# Designing a minibinder against an Rmf/CrpP family protein

The target is an Rmf/CrpP family protein from the Rhizobium/Agrobacterium group.

Target sequence: MVDEDELFSRCFEEGRRAARIGRAVASNPYLDVTGAELPAWVEGFASVETSILPPSERAGIFNAGHDAGERGEPAASCPHLNDDDPERMEIWLLGYAPNVEPVVSGL

Starting binder: SPVLALLAAQREVVIVLAQKRGRSVERIVRIFDRGMRRIEARLRRNSSPRARAELREDAIRLFRRVTRIIRA

This is the structural model for those sequences.
């Protein structure tokens, strides 16, 4: 039997990450799965503050942060430091940090 | 740890933001480090996947709070 806490956290994080990088709810991999995965993913997706940024822009920012982290560039190289709204910095930093969390490796 | 890596990257950024805004870097870092140490302590007690996910969200909330202080 899969650990209920691990299952919830894994699916919640997948949903949260999908929302942060601009994927649609339809990208939910659990839409046809009977079980706790679907509500956990939806809870994670809904936990993210609504953004007016286009999904493709969010994905691009995430990927730019990821590329910077892989190159070993300093975190202060973030191109969004002057933004009034911190959302682009937050997305960039999520991509920049190592992605070793097992729950969200599905990206 | 990805939570610790995120906190370290956030810390580098808040230092630069404080410098750009003419804020006391020492004061801003003290505020951030207090929150960071709380997250690190919780991670040491419970590093389950669910706990790590919650702590990543706490790191994001800490970062938001500190950047608001810098910009106030």
């Amino acid at each position: 039997m899969v650990d209920e806490d691990e299952l919830f956290s894994r699916c919640f994080e997948e949903g949260r990450r999908a929302a942060r990088i601009g994927r649609a709810v339809a990208s939910n991999p659990y839409l046809d799965v009977t079980g706790a995965e679907l509500p956990a993913w939806v809870e994670g997706f809904a936990s993210v503050e609504t953004s007016i940024l286009p999904p493709s822009e969010r994905a691009g920012i995430f990927n730019a942060g990821h590329d910077a982290g892989e190159r070993g560039e300093p975190a202060a190289s973030c191109p969004h430091l002057n933004d009034d709204d911190p959302e682009r910095m937050e997305i960039w930093l999520l991509g920049y940090a190592p992605n070793v969390e097992p729950v969200v490796s599905g990206l | 740890s990805p939570v610790l890596a995120l906190l370290a990257a956030q810390r580098e950024v808040v230092i630069v933001l404080a410098q750009k805004r003419g804020r006391s870097v020492e004061r801003i870092v003290r505020i951030f480090d207090r929150g960071m140490r709380r997250i690190e302590a919780r991670l040491r007690r419970n590093s389950s996947p669910r706990a790590r996910a919650e702590l990543r969200e706490d790191a994001i909330r800490l970062f938001r709070r500190v950047t608001r202080i810098i910009r106030a």

Every structure and outcome described here is computed, not measured.

## The binder's first and third helices

Problem: Trial 1 is Ala9Thr/Glu12Gln/Arg71Tyr. Binder Ala9 rests on target Tyr96, Glu12 hydrogen-bonds to the target backbone at Ala75, and Arg71 does so at Leu81 and Asp83. How does the variant compare?

Solution: It underperforms the start in silico and docks differently. Thr9 now meets target Val42, Phe45 and Ala46, Gln12 meets target Val25, and Tyr71 reaches target Leu31 and Thr34. The original side chains probably suit the first site better.

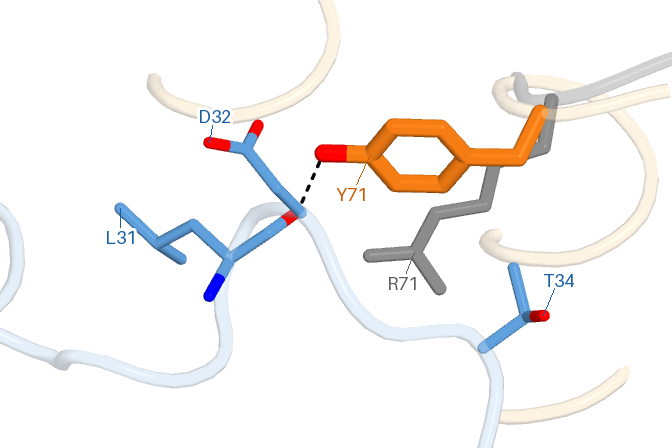
Arg71Tyr with target Leu31, Asp32 and Thr34; the old side chain is gray, the new one orange and the target's residues blue. Dashes in these pictures mark polar contacts in a single prediction; only those that persist from model to model count as bonds in the text.

Problem: Binder Phe63 lies against target Met89, Glu90 and Leu93, while binder Arg50 and Glu54 lack stable partners. What does trial 2, Arg50Gln/Glu54Gln/Phe63Tyr, do?

Solution: It is predicted to be very harmful, leaving no reliable placement. Burying tyrosine's hydroxyl in a largely nonpolar patch may be costly, though that substitution is not isolated.

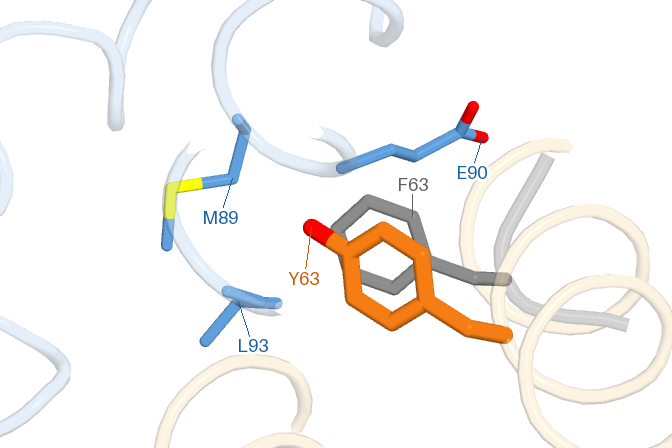
Phe63Tyr with target Met89, Glu90 and Leu93.

Problem: Trial 3 makes Lys20Arg/Asn46Asp/Arg56Glu. In the binder, Lys20 hydrogen-bonds to target Asn82, loop residue Asn46 has no lasting contact, and Arg56 grazes target Leu94. What follows?

Solution: The variant outperforms the start in silico and becomes the current lead. Glu56 forms a salt bridge with target Arg17 and leans on target Leu94. Binder Arg20 keeps the hydrogen bond and adds contact with target Leu81, while Asp46 stays free. Placing an acid opposite an arginine plausibly helps, but the substitutions share the credit.

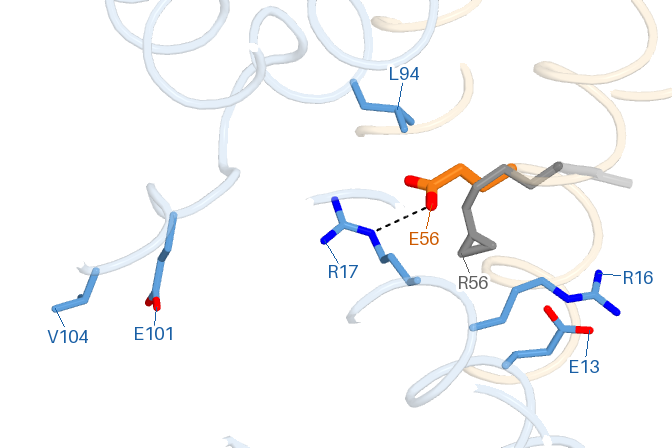
Arg56Glu with target residues including Arg17 and Leu94.

Problem: Binder Glu12, Arg20 and Glu56 make polar links to target Ala75, Asn82 and Arg17, respectively. How does trial 4, Glu12Gln/Arg20Gly/Glu56Met, fare?

Solution: It falls far below the current lead in silico, with no dependable docking. Glycine has no side chain to offer and methionine cannot form a salt bridge, so lost polar links are a likely cause.

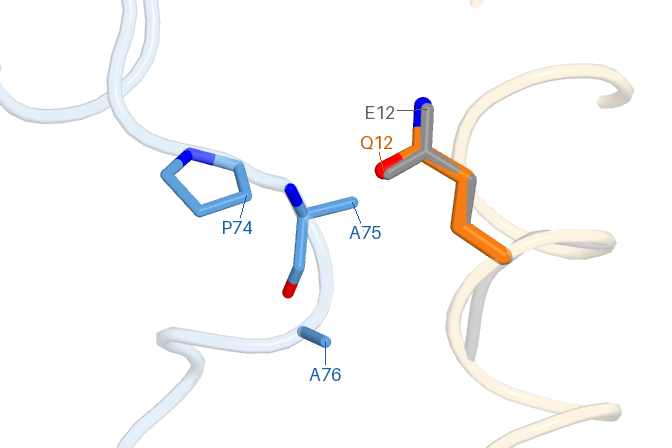
Glu12Gln with target Pro74, Ala75 and Ala76.

## Around target Met89, Leu93 and Leu94

Problem: Trial 5 is Arg50Gln/Ala53Arg/Ile60Asn. Binder Arg50 and Ala53 brush target Glu6 and Glu13, respectively, and Ile60 sits against target Arg20, Glu90 and Leu94. What is the effect?

Solution: The set is predicted to be severely harmful, and no clear complex emerges. Asparagine may be too polar to cover target Leu94, and arginine may crowd the space alanine occupied.

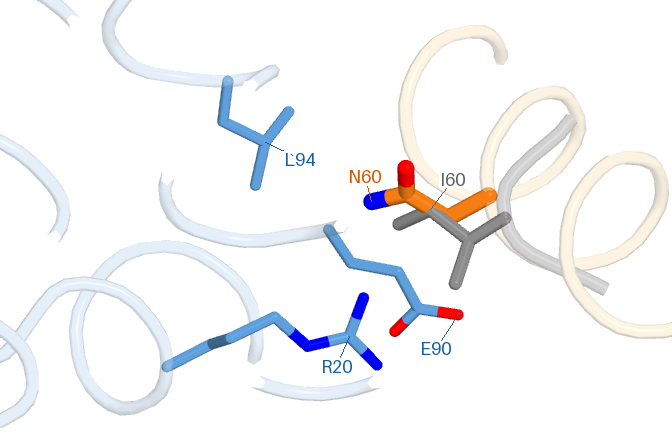
Ile60Asn with target Arg20, Glu90 and Leu94.

Problem: Binder Leu6 covers target Leu93 and Leu94, Leu17 covers target Leu81 and Met89, and Arg50 skims target Glu6. What comes of trial 6, Leu6Glu/Leu17Ala/Arg50Ala?

Solution: It underperforms badly in silico and cannot be placed with confidence. A charge at binder position 6 and a shorter side chain at 17 probably undo the first helix's hydrophobic packing.

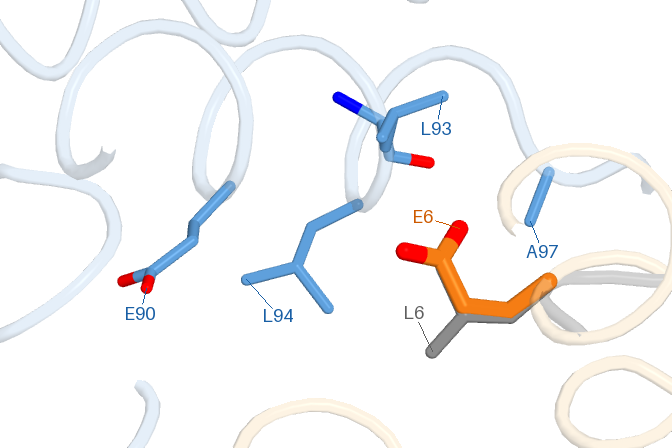
Leu6Glu with target Glu90, Leu93, Leu94 and Ala97.

Problem: Trial 7, Leu6Ile/Leu17Gln/Ile60Leu, alters the same two leucines and the isoleucine facing target Arg20, Glu90 and Leu94. How does it compare?

Solution: It too is predicted to be very harmful, with the binding mode unresolved. Glutamine brings polarity to a greasy contact, while the other substitutions change branching. This trial cannot separate those effects.

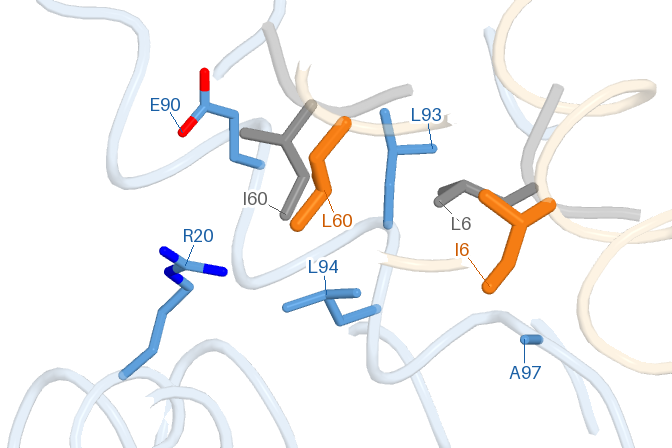
Ile60Leu and Leu6Ile with target Arg20, Glu90, Leu93, Leu94 and Ala97.

Problem: Thr67, on the binder's third helix, lightly touches target Pro86. What does Thr67Ile do in trial 8?

Solution: The substitution is predicted to be helpful and joins the current lead. Ile67 grazes target Pro86 and Met89, nonpolar neighbors that probably prefer it to threonine. Elsewhere, binder Ala5, Asp46 and Ala53 gain contacts with target Ala97, Arg10 and Glu14, respectively, while binder Arg20 leaves target Leu81.

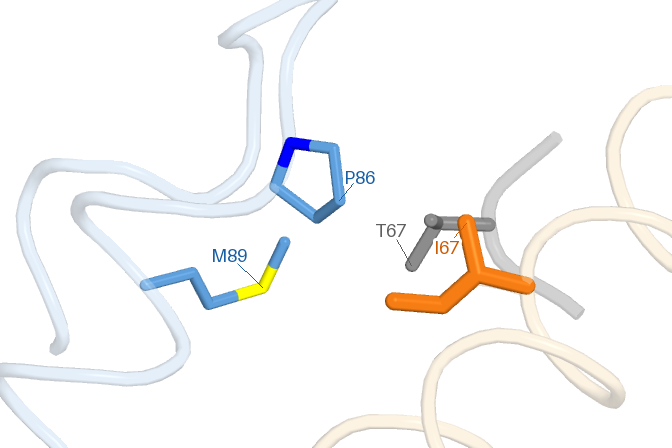
Thr67Ile with target Pro86 and Met89.

## The target's charged helix and its surroundings

Problem: Trial 9 makes Arg20Glu/Glu54Tyr/Glu57Arg. Binder Arg20 hydrogen-bonds to target Asn82, Glu54 now engages target Ser9, Arg10 and Glu13, and Glu57 forms salt bridges with target Arg16 and Arg20. What happens?

Solution: The variant underperforms in silico. Tyr54 retains only target Ser9, Arg57 faces the like charge of target Arg16, and Glu20 scarcely reaches target Asn82. Lost charge pairing is the likely reason.

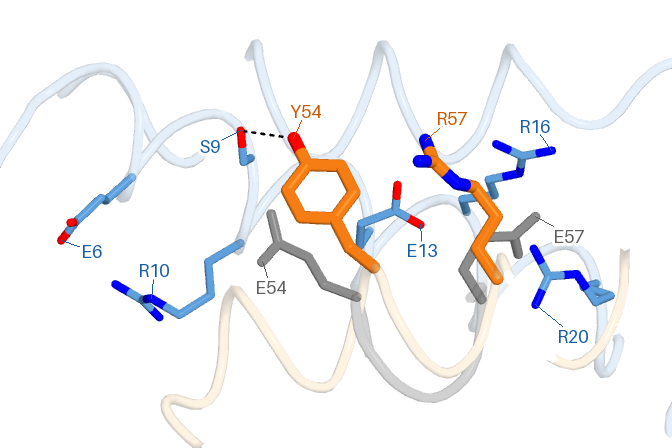
Glu54Tyr and Glu57Arg with target residues including Ser9, Arg10 and Arg16.

Problem: Binder Gln10 brushes target Leu93, Val14 has no regular partner, and Ser48 hydrogen-bonds to target Arg10. Where does trial 10, Gln10Met/Val14Leu/Ser48Tyr, land?

Solution: It outperforms the current lead in silico, and all three substitutions carry forward. Met10 still only brushes target Leu93, and neither Leu14 nor Tyr48 holds a contact. Binder Arg20 regains target Leu81, but other packing is lost. The contacts do not explain this gain.

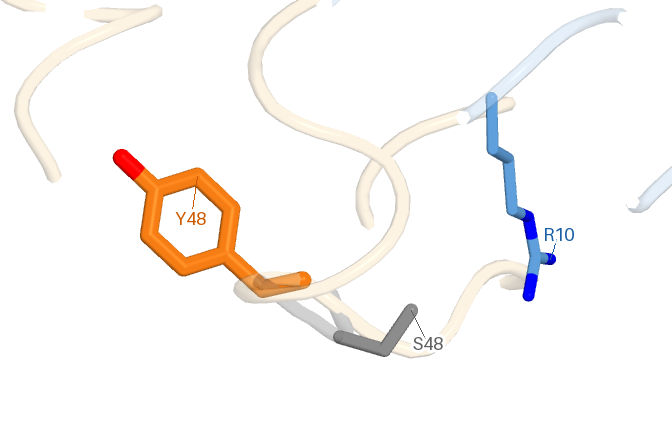
Ser48Tyr with target Arg10.

Problem: Trial 11 is Glu56Arg/Arg61Ala/Phe63Leu. Binder Glu56 and Arg61 pair with target Arg17 and Glu13, respectively, and Phe63 covers target Met89, Glu90 and Leu93. What results?

Solution: The combination is predicted to be very harmful, and the binder shifts. Both salt bridges vanish, and the smaller Leu63 only skims the ring's former partners. Charge and packing may both contribute.

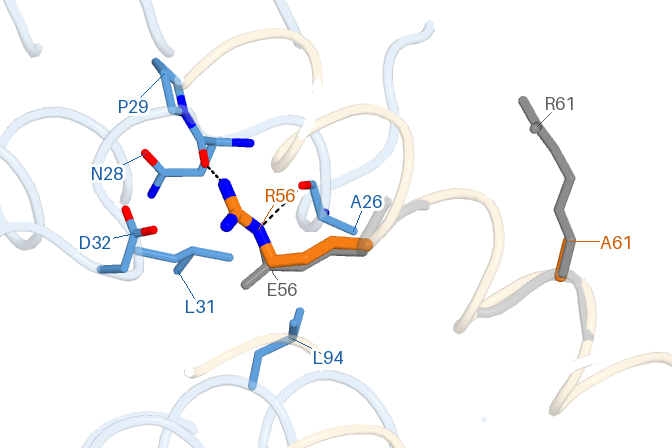
Glu56Arg and Arg61Ala with target residues including Leu31, Asp32 and Leu94.

Problem: Binder Ile60 still lies against target Arg20, Glu90 and Leu94. What does Ile60Leu do alone, in trial 12?

Solution: It is predicted to be harmless but brings no gain, so Ile60 stays. Leucine keeps target Arg20 and Glu90 while losing Leu94. This tolerance suggests that trial 7 suffered from Leu6Ile, Leu17Gln or the combination, although the surrounding sequence has since changed.

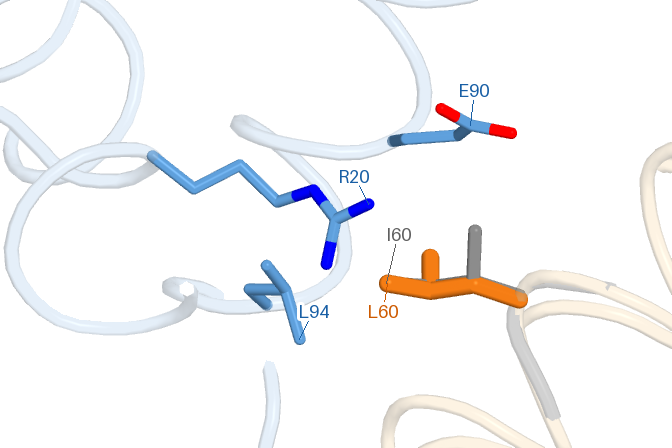
Ile60Leu with target Arg20, Glu90 and Leu94.

Problem: Binder Arg50 now rests against another positive residue, target Arg10. How does trial 13, Arg50Lys, turn out?

Solution: It roughly matches the current lead in silico and is not kept. Lysine makes only glancing contact with target Arg10, so reduced repulsion may offset reduced packing.

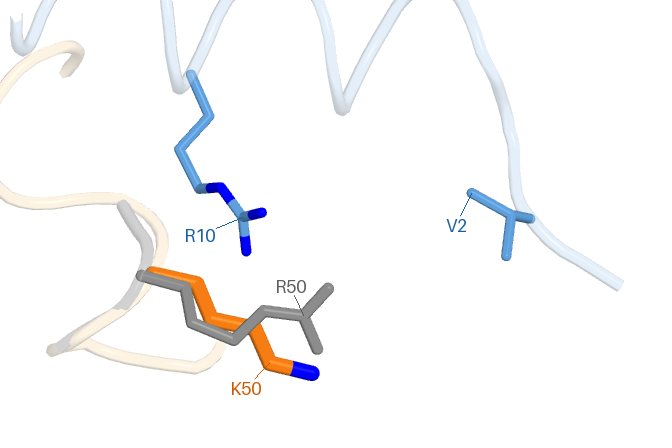
Arg50Lys with target Val2 and Arg10.

## Across both binding helices

Problem: Trial 14 makes Ala9Leu/Leu17Phe/Ile67Met. Binder Ala9 meets target Tyr96, Leu17 meets target Leu81 and Met89, and Ile67 grazes target Pro86 and Met89. What is the outcome?

Solution: The design underperforms by a wide margin in silico, with no trustworthy arrangement. All three positions remain hydrophobic, so shape is the likelier trouble, perhaps added bulk at 9 or 17.

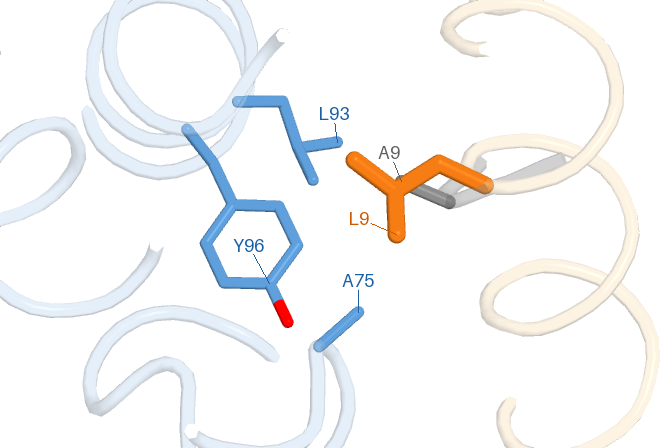
Ala9Leu with target Ala75, Leu93 and Tyr96.

Problem: Binder Leu6 touches target Leu93 and Leu94, Glu57 pairs with target Arg16 and Arg20, and Ile60 contacts target Arg20, Glu90 and Leu94. What about trial 15, Leu6Met/Glu57Lys/Ile60Val?

Solution: It is predicted to be strongly harmful. The binder moves, and Lys57 hydrogen-bonds to the backbone of target Ser47. Met6 keeps only target Leu94, and Val60 only target Glu90. Charge reversal and thinner packing are both plausible causes.

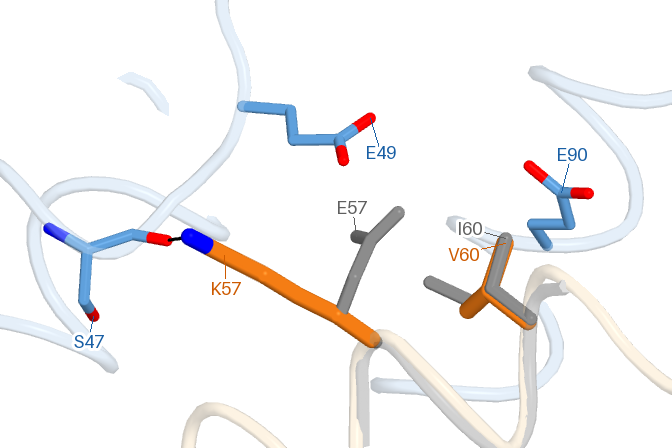
Glu57Lys and Ile60Val with target Ser47, Glu49 and Glu90.

Problem: Trial 16 is Arg52Tyr/Glu54Tyr/Glu57Lys. Binder Arg52 sits near the like charge of target Arg17, Glu54 pairs with target Arg10, and Glu57 with target Arg16 and Arg20. How does it fare?

Solution: In silico it greatly underperforms, and the binder is displaced. Tyr52 has no stable partner, Tyr54 grazes target Glu43, and Lys57 again finds target Ser47. Losing both acids probably outweighs any relief from repulsion.

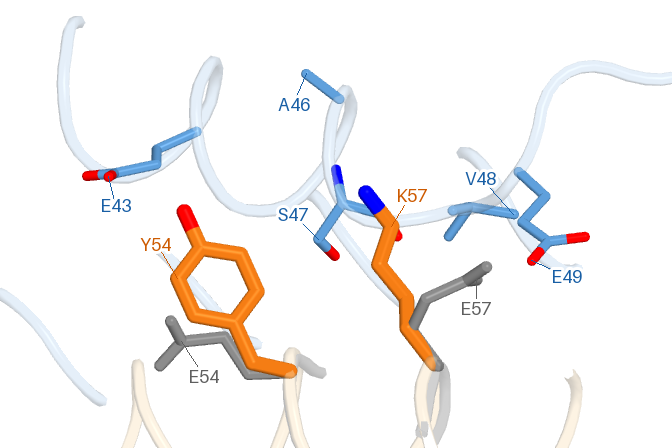
Glu57Lys and Glu54Tyr with target residues including Glu43 and Ser47.

## The whole interface

The best design comes from trial 10 and far outperforms the start in silico, with a confidently predicted interface. It carries Gln10Met/Val14Leu/Lys20Arg/Asn46Asp/Ser48Tyr/Arg56Glu/Thr67Ile.

Final binder: SPVLALLAAMREVLIVLAQRRGRSVERIVRIFDRGMRRIEARLRRDSYPRARAELEEDAIRLFRRVIRIIRA

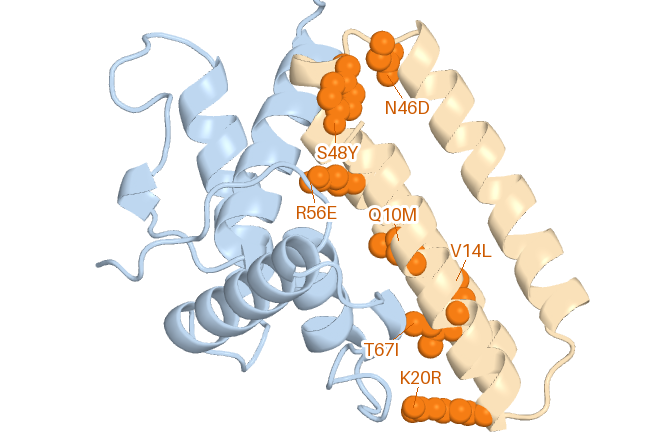
The final complex, with the target pale blue, the binder pale orange and side chains that differ from the start as orange spheres.

The predictions favor a fitted hydrophobic surface over target Leu81, Met89, Leu93, Leu94 and Tyr96. The binder supplies it with a small Ala9, aliphatic Leu6, Val13 and Leu17, isoleucine or leucine at 60, and aromatic Phe63. Isoleucine at binder position 67 is the only gain traced to a single substitution.

They also favor acids at binder positions 54, 56 and 57, facing target Arg10, Arg17 and the Arg16 and Arg20 pair, respectively. Binder Arg61 and Arg64 complement target Glu13 and Glu90, while binder Glu12, Arg20 and Arg71 add hydrogen bonds around target Ala75 and Asn82 to Asp84.

The predictions disfavor positive charges in place of those three acids, polar groups within the hydrophobic surface, and extra bulk at binder positions 9 and 17. These cautions come from combined substitutions, so the cost of each one alone remains uncertain.